Side-chain requirements of a nanobody against 5-formyltetrahydrofolate cyclo-ligase

A binder that covers a protein surface displaces water from its nonpolar and polar groups alike, and must offer suitable partners to both. The site examined here, on a bacterial 5-formyltetrahydrofolate cyclo-ligase, posed this problem in a small space: helices bearing leucine, alanine, proline and cysteine lay beside a loop bearing glutamate and glutamine. Variants of a 116-residue nanobody were compared at this site, each against the best design up to that point, termed the baseline. All structures and binding effects described here were predicted by computation, and none was measured experimentally.

Target sequence: MRDEGLVPAITTKQKLRRHFRQLRREQSCLFPAIRAAVEADMEAAHRPLSSDQMIGIYWPLADEVDLRALRQQGPVALPVADGQGGLVYRHWAVDSENAQILKPDGCGIPAPAEGRTLRPEQLACLLVPALAIDRQGVRLGYGGGYYDRLRQQTPWRAVRALAVLSSACITDTPLPRDPWDIPFDGWISEQGPGRPQGTTAS

Starting nanobody, numbered sequentially rather than by an antibody scheme: QLQLVESGGGLVQAGGSLRLSCTASGSYEGMGWFRQGPGKEREFVAYIRVRDGGTYYADSVKGRFTISRDNAKNTLYLQMNSLKSEDTAVYYCAAIDGDNPSKLVWGKGTRVTVSS

Structure prediction before any mutation:
Amino acid sequence: MRDEGLVPAITTKQKLRRHFRQLRREQSCLFPAIRAAVEADMEAAHRPLSSDQMIGIYWPLADEVDLRALRQQGPVALPVADGQGGLVYRHWAVDSENAQILKPDGCGIPAPAEGRTLRPEQLACLLVPALAIDRQGVRLGYGGGYYDRLRQQTPWRAVRALAVLSSACITDTPLPRDPWDIPFDGWISEQGPGRPQGTTAS
Amino acid sequence: QLQLVESGGGLVQAGGSLRLSCTASGSYEGMGWFRQGPGKEREFVAYIRVRDGGTYYADSVKGRFTISRDNAKNTLYLQMNSLKSEDTAVYYCAAIDGDNPSKLVWGKGTRVTVSS
Repeated sequence: MRDEGLVPAITTKQKLRRHFRQLRREQSCLFPAIRAAVEADMEAAHRPLSSDQMIGIYWPLADEVDLRALRQQGPVALPVADGQGGLVYRHWAVDSENAQILKPDGCGIPAPAEGRTLRPEQLACLLVPALAIDRQGVRLGYGGGYYDRLRQQTPWRAVRALAVLSSACITDTPLPRDPWDIPFDGWISEQGPGRPQGTTAS
Repeated sequence: QLQLVESGGGLVQAGGSLRLSCTASGSYEGMGWFRQGPGKEREFVAYIRVRDGGTYYADSVKGRFTISRDNAKNTLYLQMNSLKSEDTAVYYCAAIDGDNPSKLVWGKGTRVTVSS
């Protein structure tokens, strides 16, 4: 035995993150199919009534689906972390003359260095990377809590949040959930969009 | 357990057509075509979902290539029309194993050469 892993929930999350990171890496050849599925689903969402709305995407890490081409369908926003647990979104302009004013944010991730912080109603939805998601919409992330803290704010809860991941990482086994975690509204994989189980009455 | 065998590769002139086949020995949940050109990394070409037959294509092949299935023969096809020199590559079939959905299985590949 070992005293360092006395809290089973913490040990369980570390094991799950390792497992799903490896599984995601093994499925990375399917990332272009996942991107195509996201593009197809977002086409309707890129036609909002308001010209001020856009899709929230993310800057891809090495083992994440690259959604940057969505800029060619319509306006997109990137998250900007402040390094202290806060997250905002800013428009990522398509102006190539602008030399891509992206600088590392508070977590070292490329993000728009300038521009107006977007209000939640300006986001038609948020596309968020995930290591795993369960059938109830509980997302397993990297442990930083930035999206969880953002979505605890009432105006941001109203923004539809979708995980982007391989279908292999959509698990039937419930993931650990803290009481303050807000389940995601769905996911998109190479098998298309999915929703949390709710009224599959039986 | 799941095994994939590609066929149909060969030499074709630019503007021509070829049809690739991939026969599966076992169950799968989704299948696709990938390719690796000279000096390039392997790239996605097309994918088909078993559940509803939904298809996805790389931008470089949209409108020219068509992916399809024959369930009775357990075979995946890639119809390639209006071929270009850039389509020269080894084409690989890949599938999500139906008995182990965490496992991606690959064929050995079939070579396509497009001459000008």

Step 1 mutated tyrosine 47 to asparagine and isoleucine 96 to leucine, and was expected to reduce affinity greatly. The binder's Tyr47 had rested against target Leu30, Ala33 and Glu190, and its Ile96 against Glu190, but the variant could not be placed reliably on the target. Replacing a broad ring with a short amide plausibly removed useful packing, although this step did not separate the two mutations.

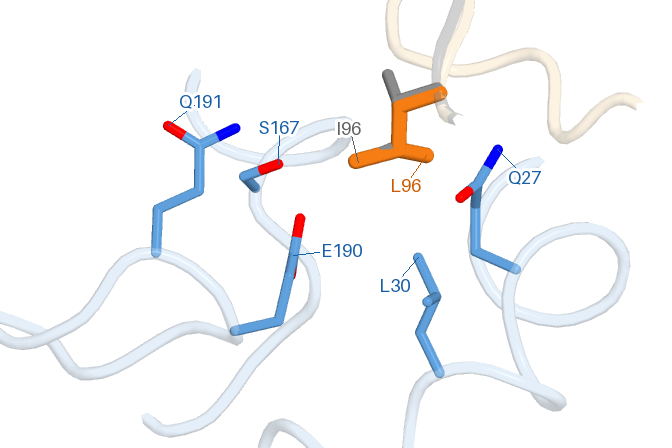
Isoleucine 96 to leucine, laid onto the baseline's pose near target Leu30 and Glu190, with the old side chain in gray, the new one in orange and target residues in blue. Throughout, dashed lines are the polar contacts of just the one model drawn; the discussion ignores those that don't recur across predictions.

In step 2, glutamate 29 to lysine and glycine 98 to arginine gave a design that was superior by the score. Binder residue 29 only grazed target Gln191 before and after, and residue 98 had no lasting contact in either form. Elsewhere, binder Arg51 gained a hydrogen bond to the backbone of target Pro193, and binder Leu104 came to lie against target Leu30. A more positive binder may have suited the neighbourhood of target Glu190, but neither mutation could be credited alone. Both entered the baseline.

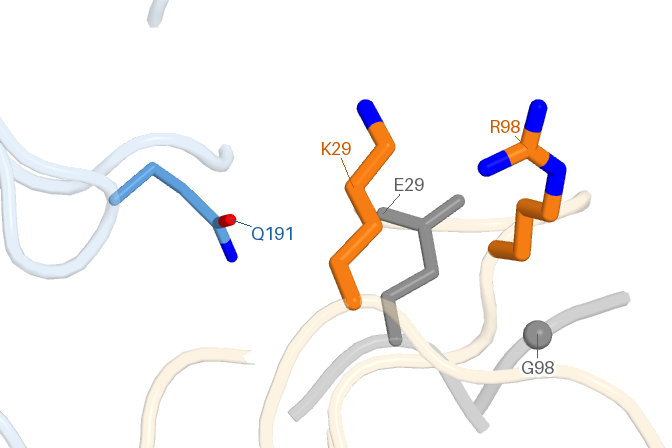
Glutamate 29 to lysine and glycine 98 to arginine, with target Gln191.

Glycine 54 to serine, in step 3, left predicted affinity essentially unchanged. Neither residue engaged the target consistently. Binder Arg49 acquired a hydrogen bond to the backbone of target Glu190 without evident benefit, and the baseline kept its glycine.

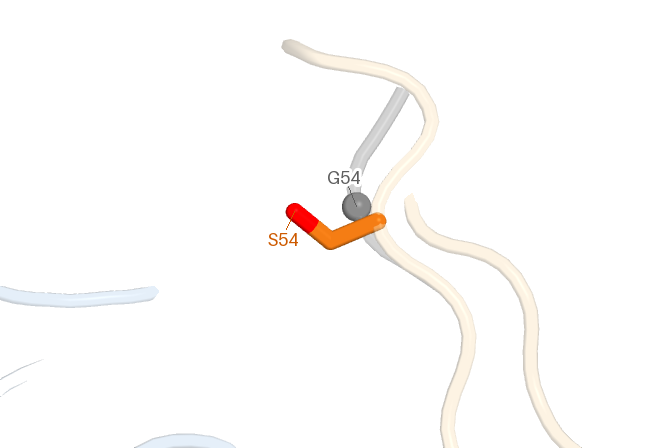
Glycine 54 to serine, with no target residue near enough to be drawn.

Step 4 combined arginine 49 to asparagine with tyrosine 56 to methionine, and the result was far inferior by the score. Binder Arg49 had lain along target Gln191 and Gly192, while binder Tyr56 had covered the target's helical Ala33, Ala36 and Ala37. No dependable complex was predicted afterwards. Asparagine lacks the reach of arginine, and methionine the flat face of tyrosine, so either loss could have been responsible. Neither mutation was kept.

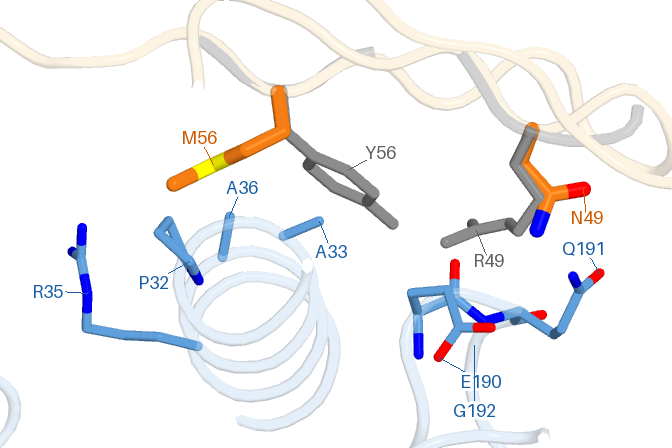
Arginine 49 to asparagine and tyrosine 56 to methionine, laid onto the baseline's pose near target Ala33, Ala36, Gln191 and Gly192.

Step 5 introduced isoleucine 96 to leucine alone, which was expected to reduce affinity. Leucine met the same target residues as isoleucine, Leu30 and Glu190, so the identity of the contacts did not explain the decline. Since the two side chains differ only in branching, a poorer fit of shape was the likely cause, and Ile96 stayed. The loss was milder than in step 1, suggesting that replacing binder Tyr47 had added to the damage there, although the baselines differed.

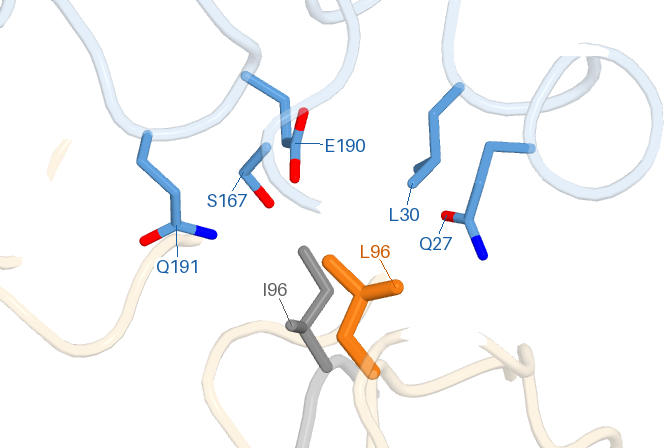
Isoleucine 96 to leucine, among target Gln27, Leu30, Ser167, Glu190 and Gln191.

Tyrosine 56 to isoleucine and leucine 104 to serine followed in step 6, with a large expected reduction in affinity. In the baseline, Tyr56 had covered the target's alanine patch and Leu104 had leaned on target Gln27 and Leu30; the variant's position was uncertain. Alanines form a shallow surface that a ring may cover better than a branched chain, and serine offers little nonpolar area. Either change could have mattered, and both were discarded.

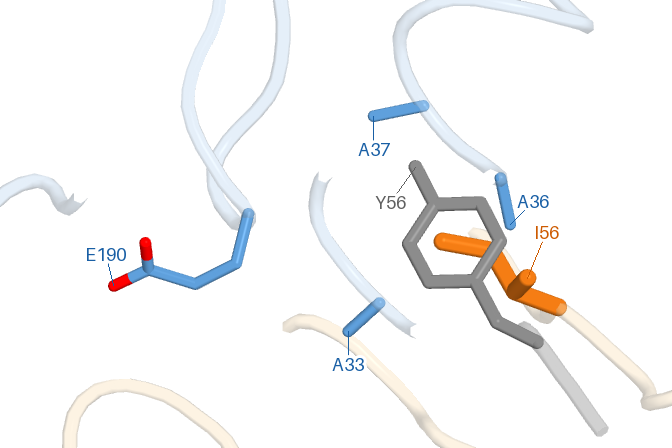
Tyrosine 56 to isoleucine, beside target Ala33, Ala36, Ala37 and Glu190.

Step 7 changed arginine 51 to phenylalanine and tyrosine 56 to leucine, and proved markedly inferior by the score. Binder Arg51 had formed hydrogen bonds to the target backbone at Gln191 and Pro193, and binder Tyr56 had sat over the alanines. The variant had no well-defined binding mode and was set aside. Every replacement of Tyr56 had now accompanied a large loss, which pointed to a need for its ring, though none was tested alone.

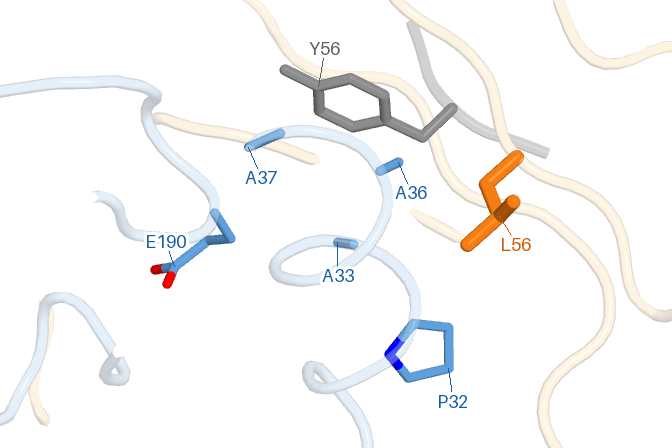
Tyrosine 56 to leucine, beside target Pro32, Ala33, Ala36 and Ala37.

With tyrosine 47 to arginine and leucine 104 to tyrosine, step 8 was expected to reduce affinity sharply. Besides packing against target Leu30, Ala33 and Glu190, the baseline's Tyr47 had formed a hydrogen bond to Gln191, and its Leu104 had touched Gln27 and Leu30. The new complex was too uncertain to interpret. Arginine may have brought charge onto a partly nonpolar surface, or tyrosine may have crowded the space that leucine had filled. The baseline stood.

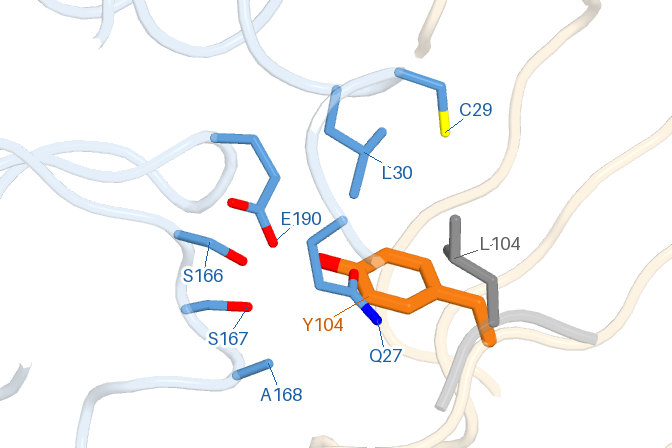
Leucine 104 to tyrosine, laid onto the baseline's pose near target Gln27, Cys29, Leu30 and Ser167.

Step 9 mutated tyrosine 28 to valine and was expected to enhance affinity. Neither side chain made a persistent contact with the target, and binder Arg51 lost its hydrogen bond to the backbone of target Pro193. The contacts therefore did not account for the gain, though an effect on the conformation of the binder's own loop was possible. Val28 was carried forward.

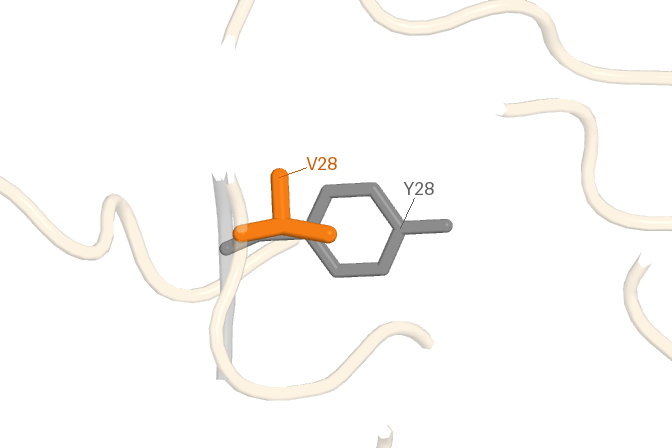
Tyrosine 28 to valine, with no target residue within drawing distance.

Step 10 applied glycine 54 to serine to this new baseline, and the two designs were comparable by the score. As before, the position stayed clear of the target while binder Arg49 gained a hydrogen bond to the backbone of target Glu190. Such a bond may merely replace one to water, bringing little net benefit. Serine was not adopted.

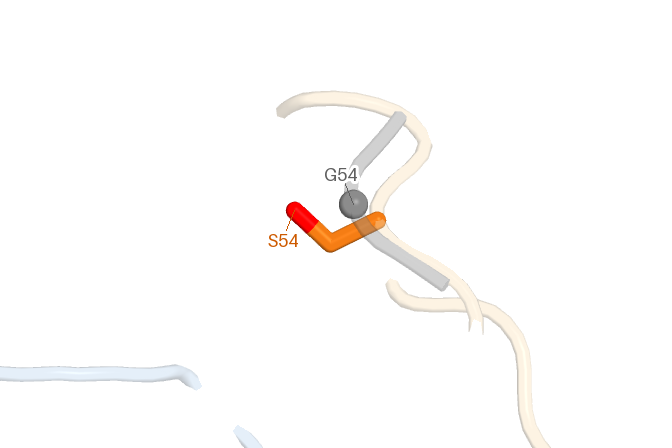
Glycine 54 to serine, with no target residue close enough to appear.

In step 11, glycine 30 to serine together with tyrosine 47 to arginine was far inferior by the score. Binder Gly30 had only brushed target Gln191, whereas binder Tyr47 had bridged the target's Leu30 and Ala33 to its Glu190 and Gln191. No reliable arrangement emerged, and the pair was dropped. Arg47 was shared with step 8 and was thus the likelier cause, despite its opposite charge to nearby target Glu190, but a contribution from serine could not be excluded.

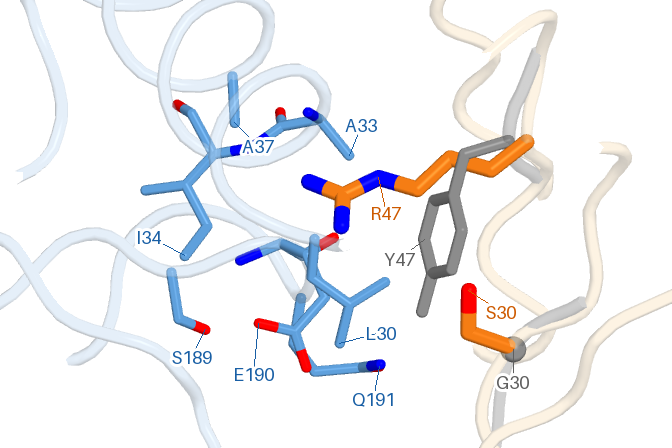
Glycine 30 to serine and tyrosine 47 to arginine, laid onto the baseline's pose near target Leu30, Ala33, Glu190 and Gln191.

Lysine 29 to phenylalanine and arginine 51 to valine, in step 12, were expected to reduce affinity severely. The baseline's Lys29 had made glancing contact with target Gln191, and its Arg51 had bonded to that residue's backbone. The variant found no convincing position and was rejected. Hydrophobic side chains may have been poorly suited to this polar edge of the site, although their separate effects were unknown.

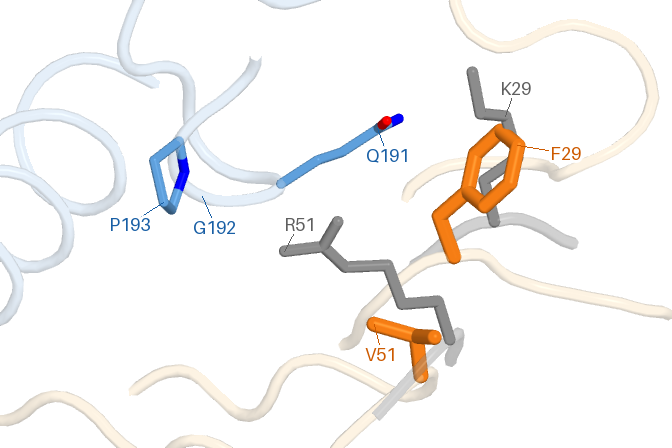
Lysine 29 to phenylalanine and arginine 51 to valine, near target Gln191, Gly192 and Pro193.

Step 13 changed arginine 51 to glycine and returned arginine 98 to glycine, yielding a design superior by the score. The hydrogen bond from binder residue 51 to the backbone of target Gln191 disappeared, and neither glycine held a contact with the target. That bond was evidently dispensable, so its loss alone was unlikely to explain steps 7 and 12, and binder Arg98 was likewise not required. Glycine may have allowed a more favorable loop conformation, but the contacts offered no explanation and the gain could not be assigned to one mutation. Both joined the baseline.

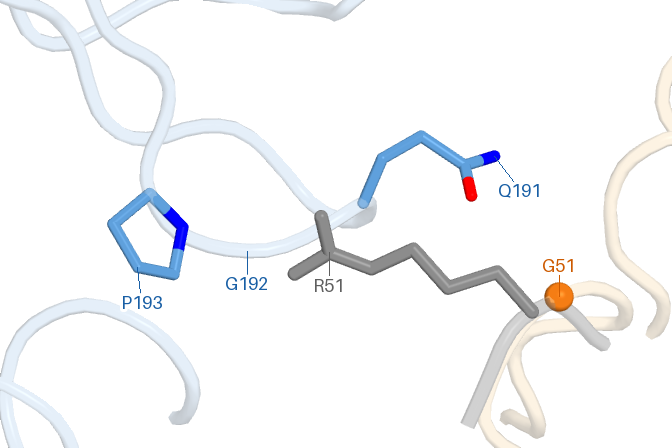
Arginine 51 to glycine, near target Gln191, Gly192 and Pro193.

For isoleucine 96 to asparagine and lysine 103 to glutamine, in step 14, a large reduction in affinity was expected. Binder Asn96 formed hydrogen bonds to target Glu190 and Gln191 in place of isoleucine's packing against Leu30 and Glu190. Binder residue 103 lost its faint contact with target Gln27, and binder Ser102 no longer rested on target Leu23. Read alongside step 5, this suggested that position 96 needed a well-fitted nonpolar group more than polar bonds, though Gln103 may also have contributed. The baseline was retained.

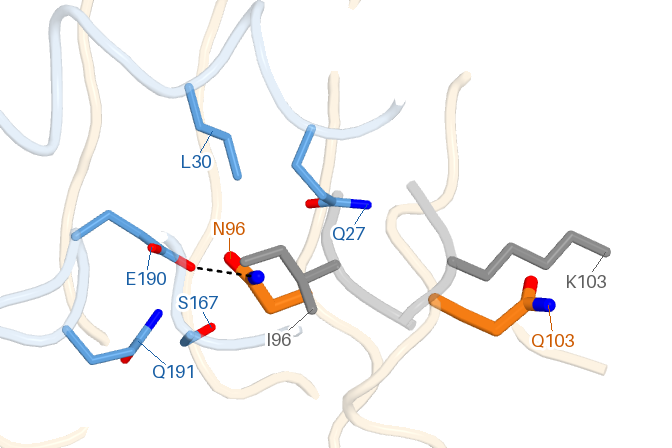
Isoleucine 96 to asparagine and lysine 103 to glutamine, with target Gln27, Leu30, Glu190 and Gln191.

Step 15 paired serine 102 to arginine with leucine 104 to histidine and was greatly inferior by the score. Binder Ser102 had fitted against target Leu23 while its backbone bonded to Gln27, and binder Leu104 had contacted target Leu30. The variant could not be positioned with confidence and was not kept. The bulk of arginine, or the polarity of histidine beside a target leucine, might have disrupted this region.

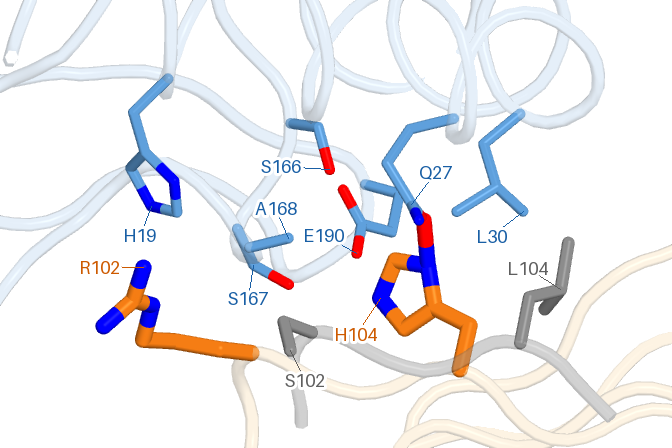
Serine 102 to arginine and leucine 104 to histidine, near target His19, Gln27, Leu30 and Ser167.

The best design overall was that of step 13, which was far superior to the start by the score and had a confidently predicted interface. It carried tyrosine 28 to valine, glutamate 29 to lysine and arginine 51 to glycine, with position 98 restored to its original glycine.

Final nanobody sequence: QLQLVESGGGLVQAGGSLRLSCTASGSVKGMGWFRQGPGKEREFVAYIRVGDGGTYYADSVKGRFTISRDNAKNTLYLQMNSLKSEDTAVYYCAAIDGDNPSKLVWGKGTRVTVSS

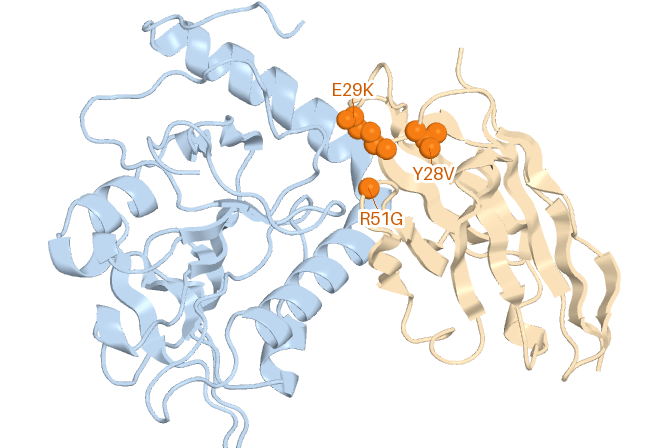
The whole final complex, with the target in pale blue, the binder in pale orange and the side chains that differ from the start as orange spheres.

Taken together, the predictions favored an aromatic and aliphatic binder face over the target's helices. Binder Tyr47 spanned target Leu30, Ala33 and Glu190 and formed a hydrogen bond to Gln191, while binder Tyr56 covered target Ala33, Ala36 and Ala37. The binder's Ile96 and Leu104 closed around target Leu30, and its small Ser102 met target Leu23 and Gln27. Among these, only the preference for isoleucine over leucine at 96 was isolated; the rest were inferred from paired mutations, as was the value of the long Arg49 side chain against target Gln191. Binder Phe34 and Trp106 on target Cys29, and binder Phe44 on target Pro32 and Ala33, completed the interface but were never varied.

At the binder's periphery, the predictions favored the combination of Val28, Lys29 and Gly51, and were indifferent to serine at 54. They disfavored variants that gave up either interface tyrosine, shortened Arg49, put polar side chains at 96 or 104, enlarged 102 or 104, or placed phenylalanine or valine at 51. Predicted affinity was best served by preserving the central packing and adjusting the residues around it, whereas added hydrogen bonds did not by themselves signal a better design.